The target is a CinA C-terminal domain-containing protein, possibly one domain of a longer chain. Its binding site spans helices, strands and loops, and mixes hydrophobic side chains with many lysines and arginines.

Target sequence: MRNSLEKLIGDLLREKGWTLSIAESCTGGLVCDRITDVPGSSDYFEGGMVNYSNESKAKHLEIPLDDIKKYGAVSPQVARRMAQGVRETFKTTFGLSTTGVAGPKGGTKRSPIGRVFIGIASGKRTWVKKLDLKGNRREIKEKAAERSLEFFYEMITHGNFLRKRAKPKG

Starting 67-residue minibinder: MDEVLEFIMSEEEADELLANLDKIAEILEKRYGGRPPKITGIEWDDNDVILDIRFADGERLRLIFRR

Co-folded model of the target and the binder:
């Protein structure tokens, strides 16, 4: 039998004693649903939120409403703040966030349909992935959930996957 | 072949730049001989903001904005 991505994530989190919390917007709970498909996921998954309105993000993740208005809910800045906020709320090793435009309405020039940002926060660092997904509303939501798990797994297996720059040397 | 460029700018300037990622991709395409870039990731590390960019040919560019 092939190990699912969810099981691989769970095995590693359990092995390392790491914990996870999730703040979802456009994915509507699909990432949490995928994580909890693994029996025993409560060993490492503390909980999650679906913060679907700007007010919910501001109130429950302590993101300044002015920042959401300034950058838009679908932005790398808000994805970062969502991941940080959920991590702090649940007191976990990692916070994972999703925000994006699933369609068929709601796209703008700056945030077209299929634009999704996935955030991961740990310690003082945050990583955000920018995606432009294709499909109908259901397909975009499902792809965003899959890509968030892929991004999270890559990050926790490599630790600093976005930091592949050479160190400066004399 | 990877390339790293470093800039000094305020957090406010970096935030404004991040609000315009698609426009930045257009500027980079013109600068790098019409190779379409894709901004694939953003990292905040203490005071640094780092953009990870991948071109269609697999080459990578990192832009580091330091305070």
């Amino acid at each position: 039998m092939r190990n699912s991505l969810e099981k691989l994530i769970g095995d590693l989190l359990r092995e390392k004693g790491w914990t996870l919390s999730i703040a979802e917007s456009c994915t509507g709970g699909l990432v949490c649903d995928r994580i909890t498909d693994v029996p025993g996921s409560s060993d490492y998954f503390e909980g999650g939120m679906v913060n679907y309105s700007n007010e919910s993000k501001a109130k429950h993740l302590e993101i300044p409403l002015d920042d959401i208005k300034k950058y838009g809910a679908v932005s790398p800045q808000v994805a970062r703040r969502m991941a940080q906020g959920v991590r702090e709320t649940f007191k976990t090793t990692f916070g994972l966030s999703t925000t994006g435009v699933a369609g068929p309405k709601g796209g703008t020039k700056r945030s077209p349909i299929g634009r999704v940002f996935i955030g991961i926060a740990s310690g003082k660092r945050t990583w955000v992935k920018k995606l432009d997904l294709k499909g109908n509303r259901r397909e975009i939501k499902e792809k965003a959930a899959e890509r968030s798990l892929e991004f999270f797994y890559e990050m926790i297996t490599h630790g600093n996957f976005l930091r592949k720059r050479a160190k400066p040397k004399g | 072949m990877d390339e790293v460029l470093e800039f000094i700018m305020s957090e406010e300037e970096a935030d404004e730049l991040l609000a315009n990622l698609d426009k930045i991709a257009e500027i980079l395409e013109k600068r790098y001989g019409g190779r379409p870039p894709k901004i694939t990731g953003i990292e905040w590390d203490d005071n640094d903001v780092i953009l990870d960019i991948r071109f269609a040919d697999g080459e990578r560019l990192r832009l580091i904005f330091r305070r």

All structures and binding effects here are computed rather than measured. Each mutant alters the binder and is compared with the best design so far, initially the starting one.

Problem: Would asparagine 47 to aspartate be a step backward?

Solution: No, the prediction is more like standing still. Neither side chain at this loop position keeps contact with the target, so the added charge seems to lack a partner. Asn47 stays.

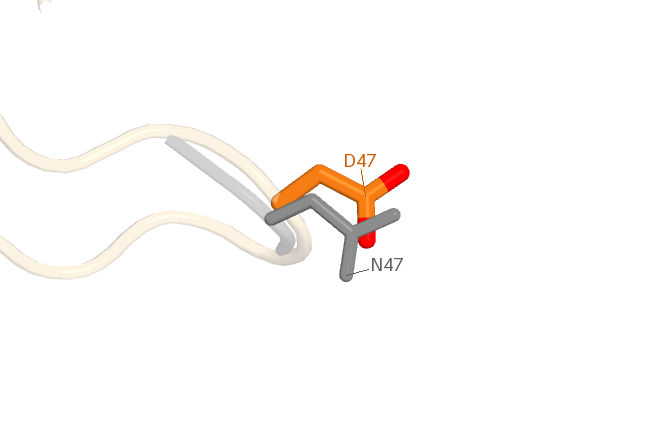
Asparagine 47 to aspartate, old side chain gray and new orange; target residues, blue in close-ups, are too distant to appear. The close-ups each come from a single predicted structure, whose polar contacts are dashed; a bond that most other predictions lack is treated as absent in the text.

Problem: Is the effect of aspartate 2 to threonine with aspartate 45 to glutamate positive, negative or null?

Solution: Null, as modelled. Position 2, on strand 1, makes no lasting contact either way. On strand 2, Glu45 keeps the packing and salt bridge with target Arg125 and also pairs with Arg163, while binder Glu6 pairs with target Arg165. Extra salt bridges evidently need not help, and neither substitution is kept.

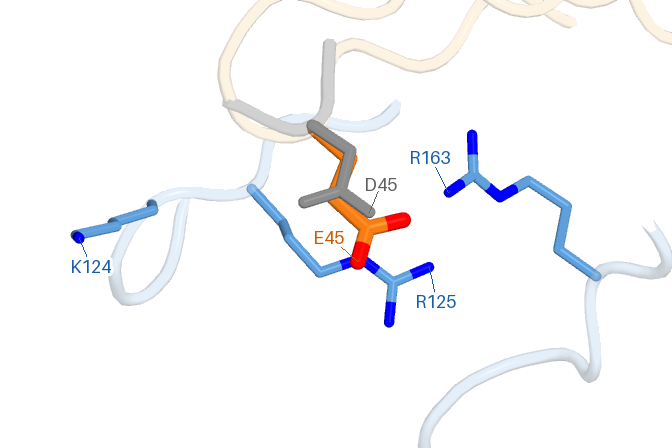
Aspartate 45 to glutamate, with target Lys124, Arg125 and Arg163.

Problem: Should I prioritize tryptophan 44 to glutamine?

Solution: No, predicted binding falls sharply. Trp44, on strand 2, rests against target Pro76, Arg80 and Val128, and its backbone hydrogen-bonds to that of Thr126. The mutant cannot be placed reliably, perhaps because a small polar amide cannot replace the broad ring.

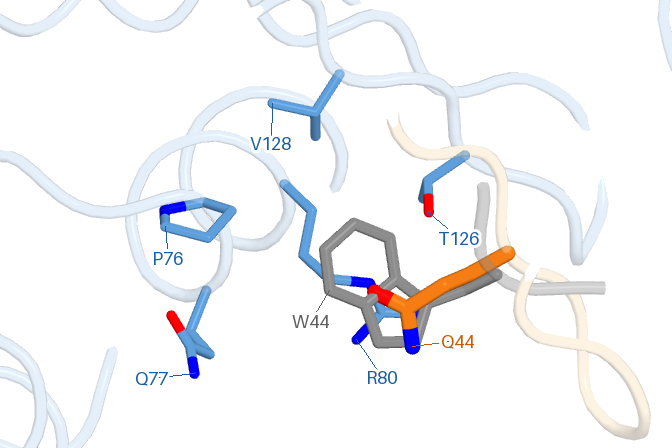
Tryptophan 44 to glutamine, with target Pro76, Arg80 and Val128.

Problem: Would leucine 21 to phenylalanine with isoleucine 50 to alanine set the binder back?

Solution: Yes, predicted binding worsens. Leu21, on helix 2, nestles against target Pro76 and Phe117, while Ile50, on strand 3, only grazes Arg165. The mutant's docking is uncertain. Either crowding at 21 or lost bulk at 50 could be responsible.

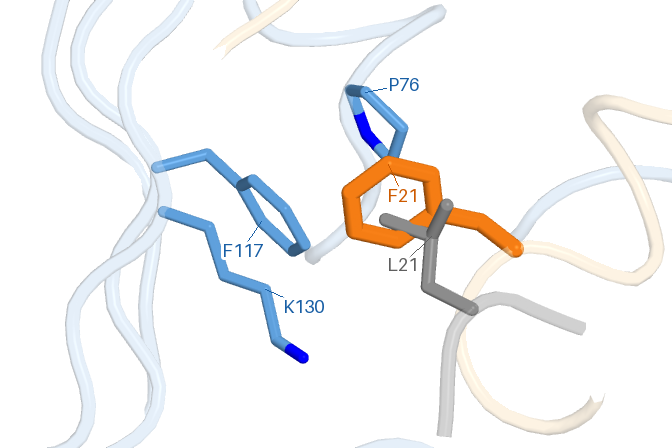
Leucine 21 to phenylalanine, with target Pro76, Phe117 and Lys130.

Problem: Does alanine 19 to methionine have a positive, negative or null effect?

Solution: Positive, by prediction. Ala19, on helix 1, scarcely reaches target Gln77 and Arg110, whereas methionine lies against Lys70 and Tyr71. Its long, flexible side chain probably adds hydrophobic contact that a methyl group cannot. This becomes the best design so far.

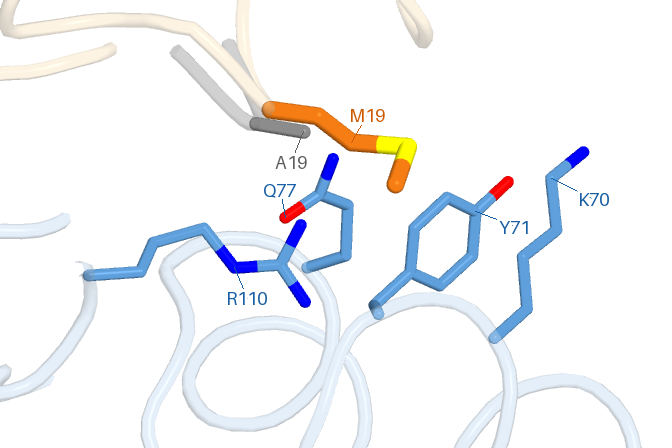
Alanine 19 to methionine, with target Lys70, Tyr71, Gln77 and Arg110.

Problem: Does tryptophan 44 to arginine deserve priority?

Solution: No, expected binding drops steeply. Tryptophan covers target Pro76, Arg80, Thr126 and Val128, but with arginine no dependable arrangement emerges. Like glutamine, it lacks an aromatic ring, and it would also bring positive charge near target Arg80.

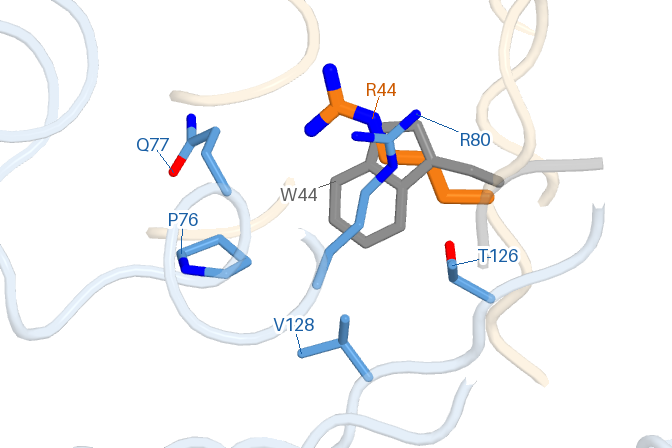
Tryptophan 44 to arginine, with target Pro76, Arg80, Thr126 and Val128.

Problem: Would aspartate 22 to glutamate be a step backward?

Solution: Yes, a large one in the prediction. Asp22, on helix 2, pairs with target Arg115 and Lys130 in the starting design, but now only brushes Lys109 and Arg115. Glutamate preserves the charge yet leaves the binder's position uncertain. These light contacts do not explain the loss.

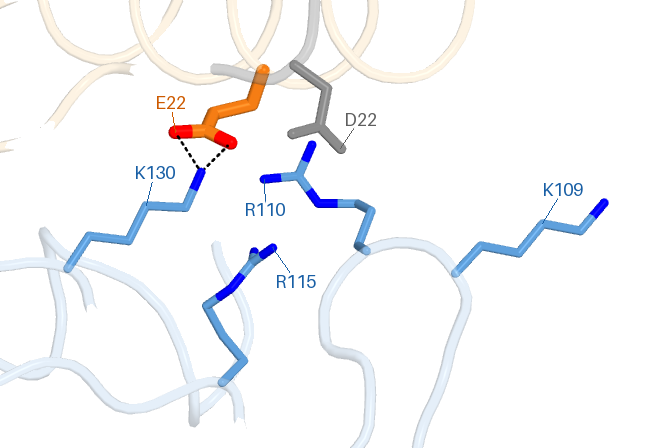
Aspartate 22 to glutamate, with target Lys109, Arg115 and Lys130.

Problem: Is isoleucine 42 to aspartate positive, negative or null for affinity?

Solution: Strongly negative, as computed. Ile42, on strand 2, presses against target Pro76 and Val128 and shares a backbone hydrogen bond with Val128. The mutant has no convincing bound structure, plausibly because burying a charge against nonpolar groups is costly.

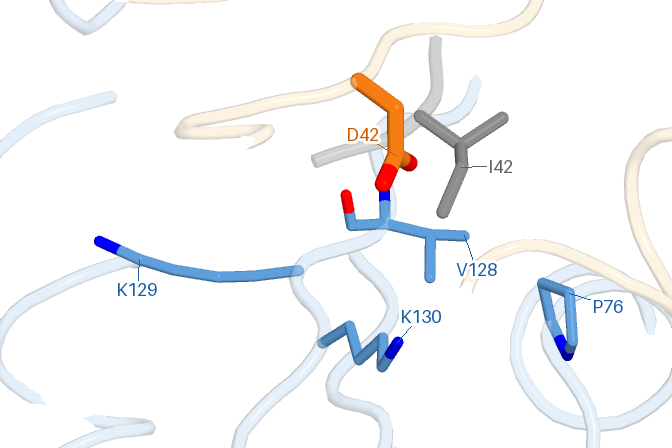
Isoleucine 42 to aspartate, with target Pro76 and Val128.

Problem: Should I prioritize leucine 18 to arginine?

Solution: No, modelled binding falls a long way. Leu18, on helix 1, only skims target Pro76 and Gln77, yet the mutant finds no clear placement. A long, charged side chain may not fit here.

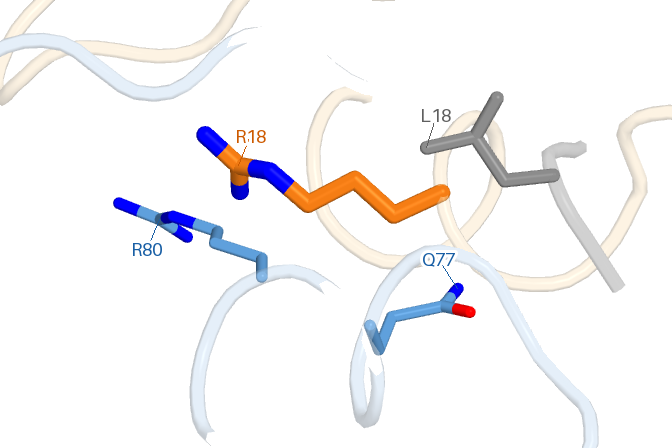
Leucine 18 to arginine, with target Gln77 and Arg80.

Problem: Would leucine 18 to phenylalanine set the binder back?

Solution: Yes, predicted binding worsens greatly. Leucine's slight contact with target Pro76 and Gln77 again gives way to uncertain docking. Phenylalanine is neutral, so charge cannot explain both results. Space may be tight, or leucine may support the binder's own fold.

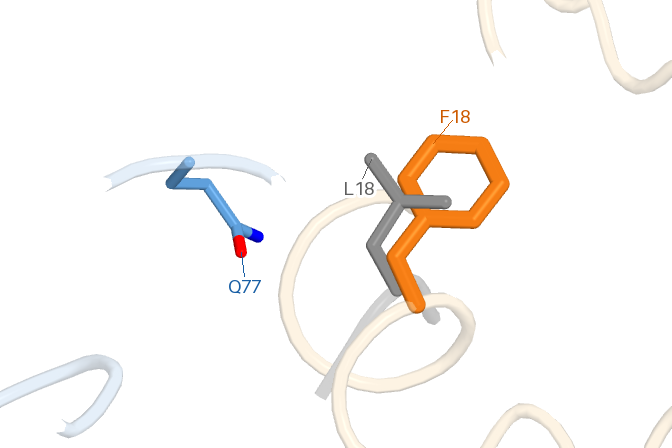
Leucine 18 to phenylalanine, with target Gln77.

Problem: Is the effect of isoleucine 42 to alanine positive, negative or null?

Solution: Negative, and heavily so in the prediction. The backbone hydrogen bond to target Val128 survives, but side-chain packing against Pro76 and Val128 disappears, and binder Trp44 loses its packing against Thr126. Strand pairing apparently needs hydrophobic bulk beside it.

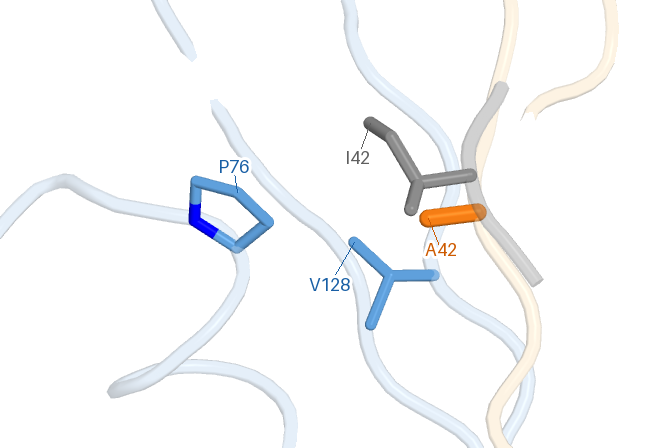
Isoleucine 42 to alanine, with target Pro76 and Val128.

Problem: Should aspartate 45 to glutamate, on its own, get priority?

Solution: Yes, predicted binding rises. Aspartate has packing and salt bridges with target Arg125 and Lys164, while glutamate keeps only those with Arg125, so the contacts do not explain the gain. The earlier neutral mutant differed in having Thr2 and lacking Met19. Glu45 joins the best design so far.

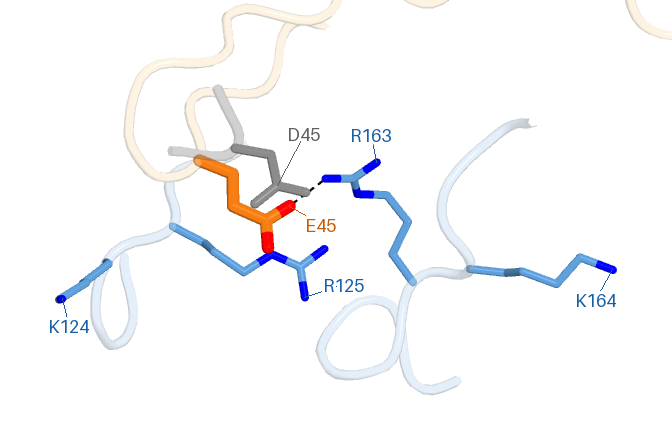
Aspartate 45 to glutamate, with target Arg125, Arg163 and Lys164.

Problem: Would leucine 21 to methionine be a step backward?

Solution: Yes, a long one, as modelled. Methionine keeps leucine's contacts with target Pro76 and Lys130 but misses Phe117. Binder Asp15 gains a hydrogen bond to target Tyr71 but leaves Gln77, and binder Glu11 loses its salt bridge to Arg80. Leucine's compact, branched shape may seat both helices better.

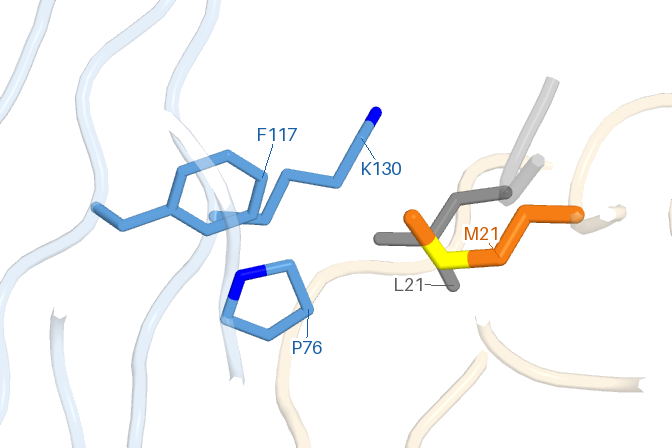
Leucine 21 to methionine, with target Pro76, Phe117 and Lys130.

Problem: Is aspartate 22 to glutamate with glutamate 45 to proline positive, negative or null?

Solution: Sharply negative, by prediction. Asp22 and Glu45 form salt bridges with target Arg115 and Arg125 respectively, whereas the mutant cannot be positioned with confidence. Proline removes a charge and can disrupt strands, but Glu22 alone was already very damaging, so proline's share is unknown.

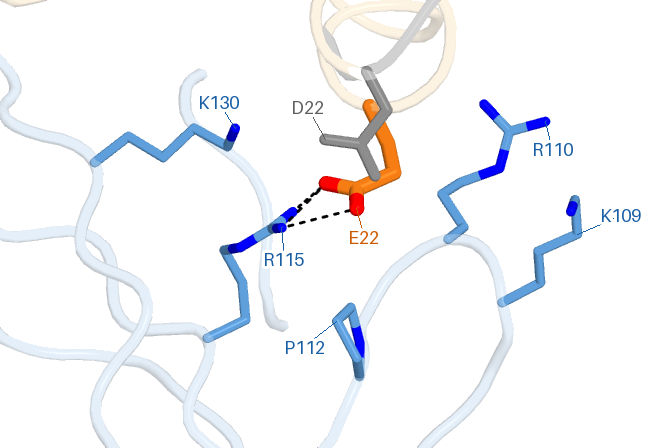
Aspartate 22 to glutamate, with target Lys109, Arg115 and Lys130.

Problem: Should I prioritize threonine 40 to glutamate with glutamate 43 to leucine?

Solution: Yes, expected binding rises. Both sit on strand 2. Position 40 stays at the fringe of target Val128, Lys129 and Lys130, while Leu43 keeps the contact with Trp127 and adds Arg163. Leucine may suit the aromatic ring, and Glu40 the nearby lysines, but neither is tested alone. Both carry forward.

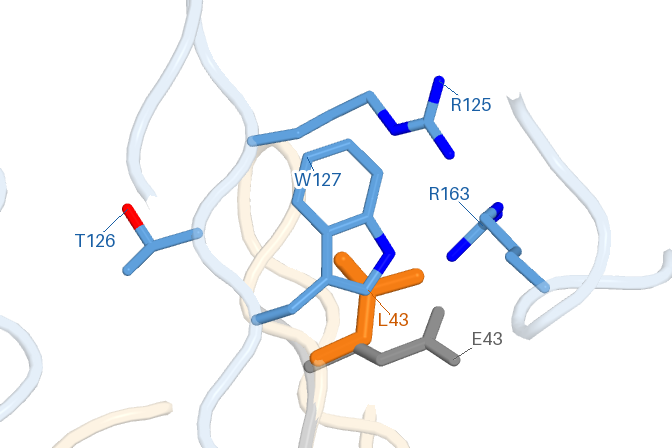
Glutamate 43 to leucine, with target Arg125, Trp127 and Arg163.

Problem: Would aspartate 15 to glutamate with isoleucine 42 to leucine set the binder back?

Solution: Yes, predicted binding is much weaker. On helix 1, Asp15 lies against target Tyr71 and Gln77, with a backbone hydrogen bond to Gln77. Glu15 makes only a hydrogen bond to Tyr71, and binder Glu16 loses its packing and salt bridge with Lys70. Leu42 retains isoleucine's contacts with Pro76 and Val128. This points toward helix 1, although the substitutions cannot be separated.

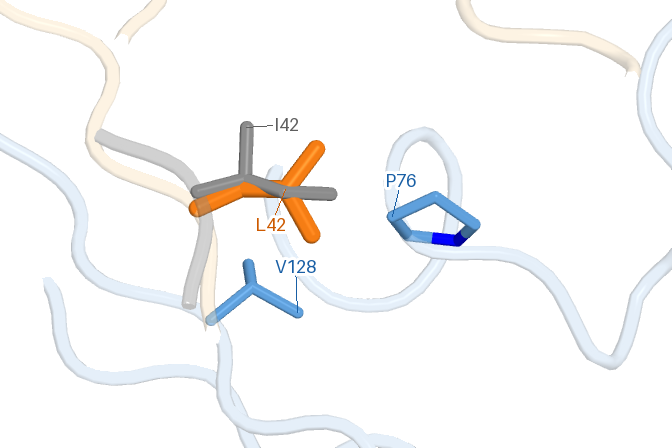
Isoleucine 42 to leucine, with target Pro76 and Val128.

Problem: Does glycine 41 to threonine have a positive, negative or null effect?

Solution: Positive, as computed. Gly41, on strand 2, hardly meets target Val128. Threonine reaches Phe151, and binder Leu43 gains contact with Arg125. Threonine also favors strands, so it may steady the backbone while adding contact. It enters the best design so far.

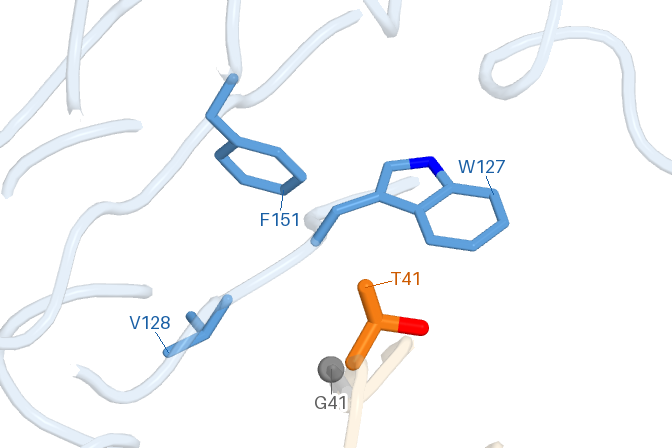
Glycine 41 to threonine, with target Trp127, Val128 and Phe151.

Problem: Does tryptophan 44 to phenylalanine deserve priority?

Solution: No, predicted binding falls, though less than with glutamine or arginine. Phenylalanine preserves the packing against target Pro76, Arg80 and Val128 and the backbone bond to Thr126. However, binder Glu11 loses Arg80, and Asp15 trades Gln77 for bonds to Lys70 and Tyr71, while Leu18 settles against Pro76. The smaller ring may let helix 1 shift.

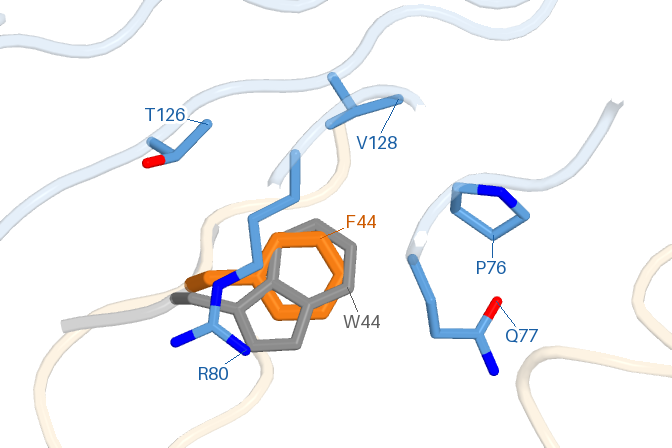
Tryptophan 44 to phenylalanine, with target Pro76, Arg80 and Val128.

The best design overall carries Met19, Glu40, Thr41, Leu43 and Glu45. It is predicted to bind far better than the start, with a confidently modelled interface.

Final sequence: MDEVLEFIMSEEEADELLMNLDKIAEILEKRYGGRPPKIETILWEDNDVILDIRFADGERLRLIFRR

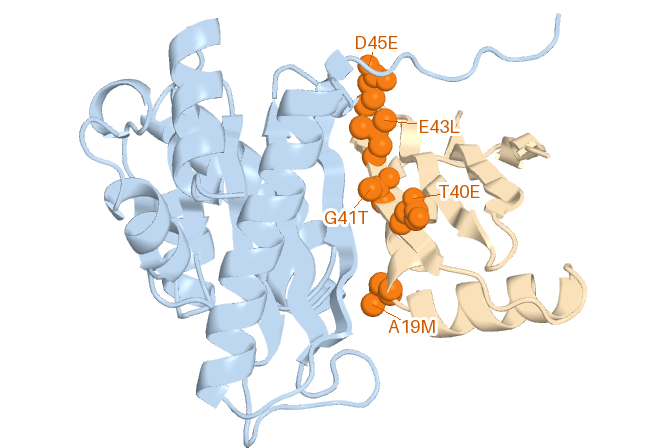
The final complex, target pale blue and binder pale orange, with side chains that differ from the start as orange spheres.

For this target, the predictions favor a binder strand that pairs with target Thr126 and Val128, with a branched hydrophobic residue at 42 and tryptophan at 44 covering Pro76. Along that strand, they favor threonine at 41 against target Phe151, glutamate at 45 beside Arg125, and Leu43 over Trp127, tested only together with Glu40.

On the helices, they favor leucine at 18, methionine at 19 against target Tyr71, and leucine at 21 against Phe117. Binder Glu11, Glu16 and Asp22 complement target Arg80, Lys70 and Arg115, while Asp15 sits against Gln77.

They disfavor small or charged residues at 42, polar or smaller ones at 44, and bulkier ones at 18. Even conservative changes, such as methionine at 21 or glutamate at 22, can carry a large predicted cost.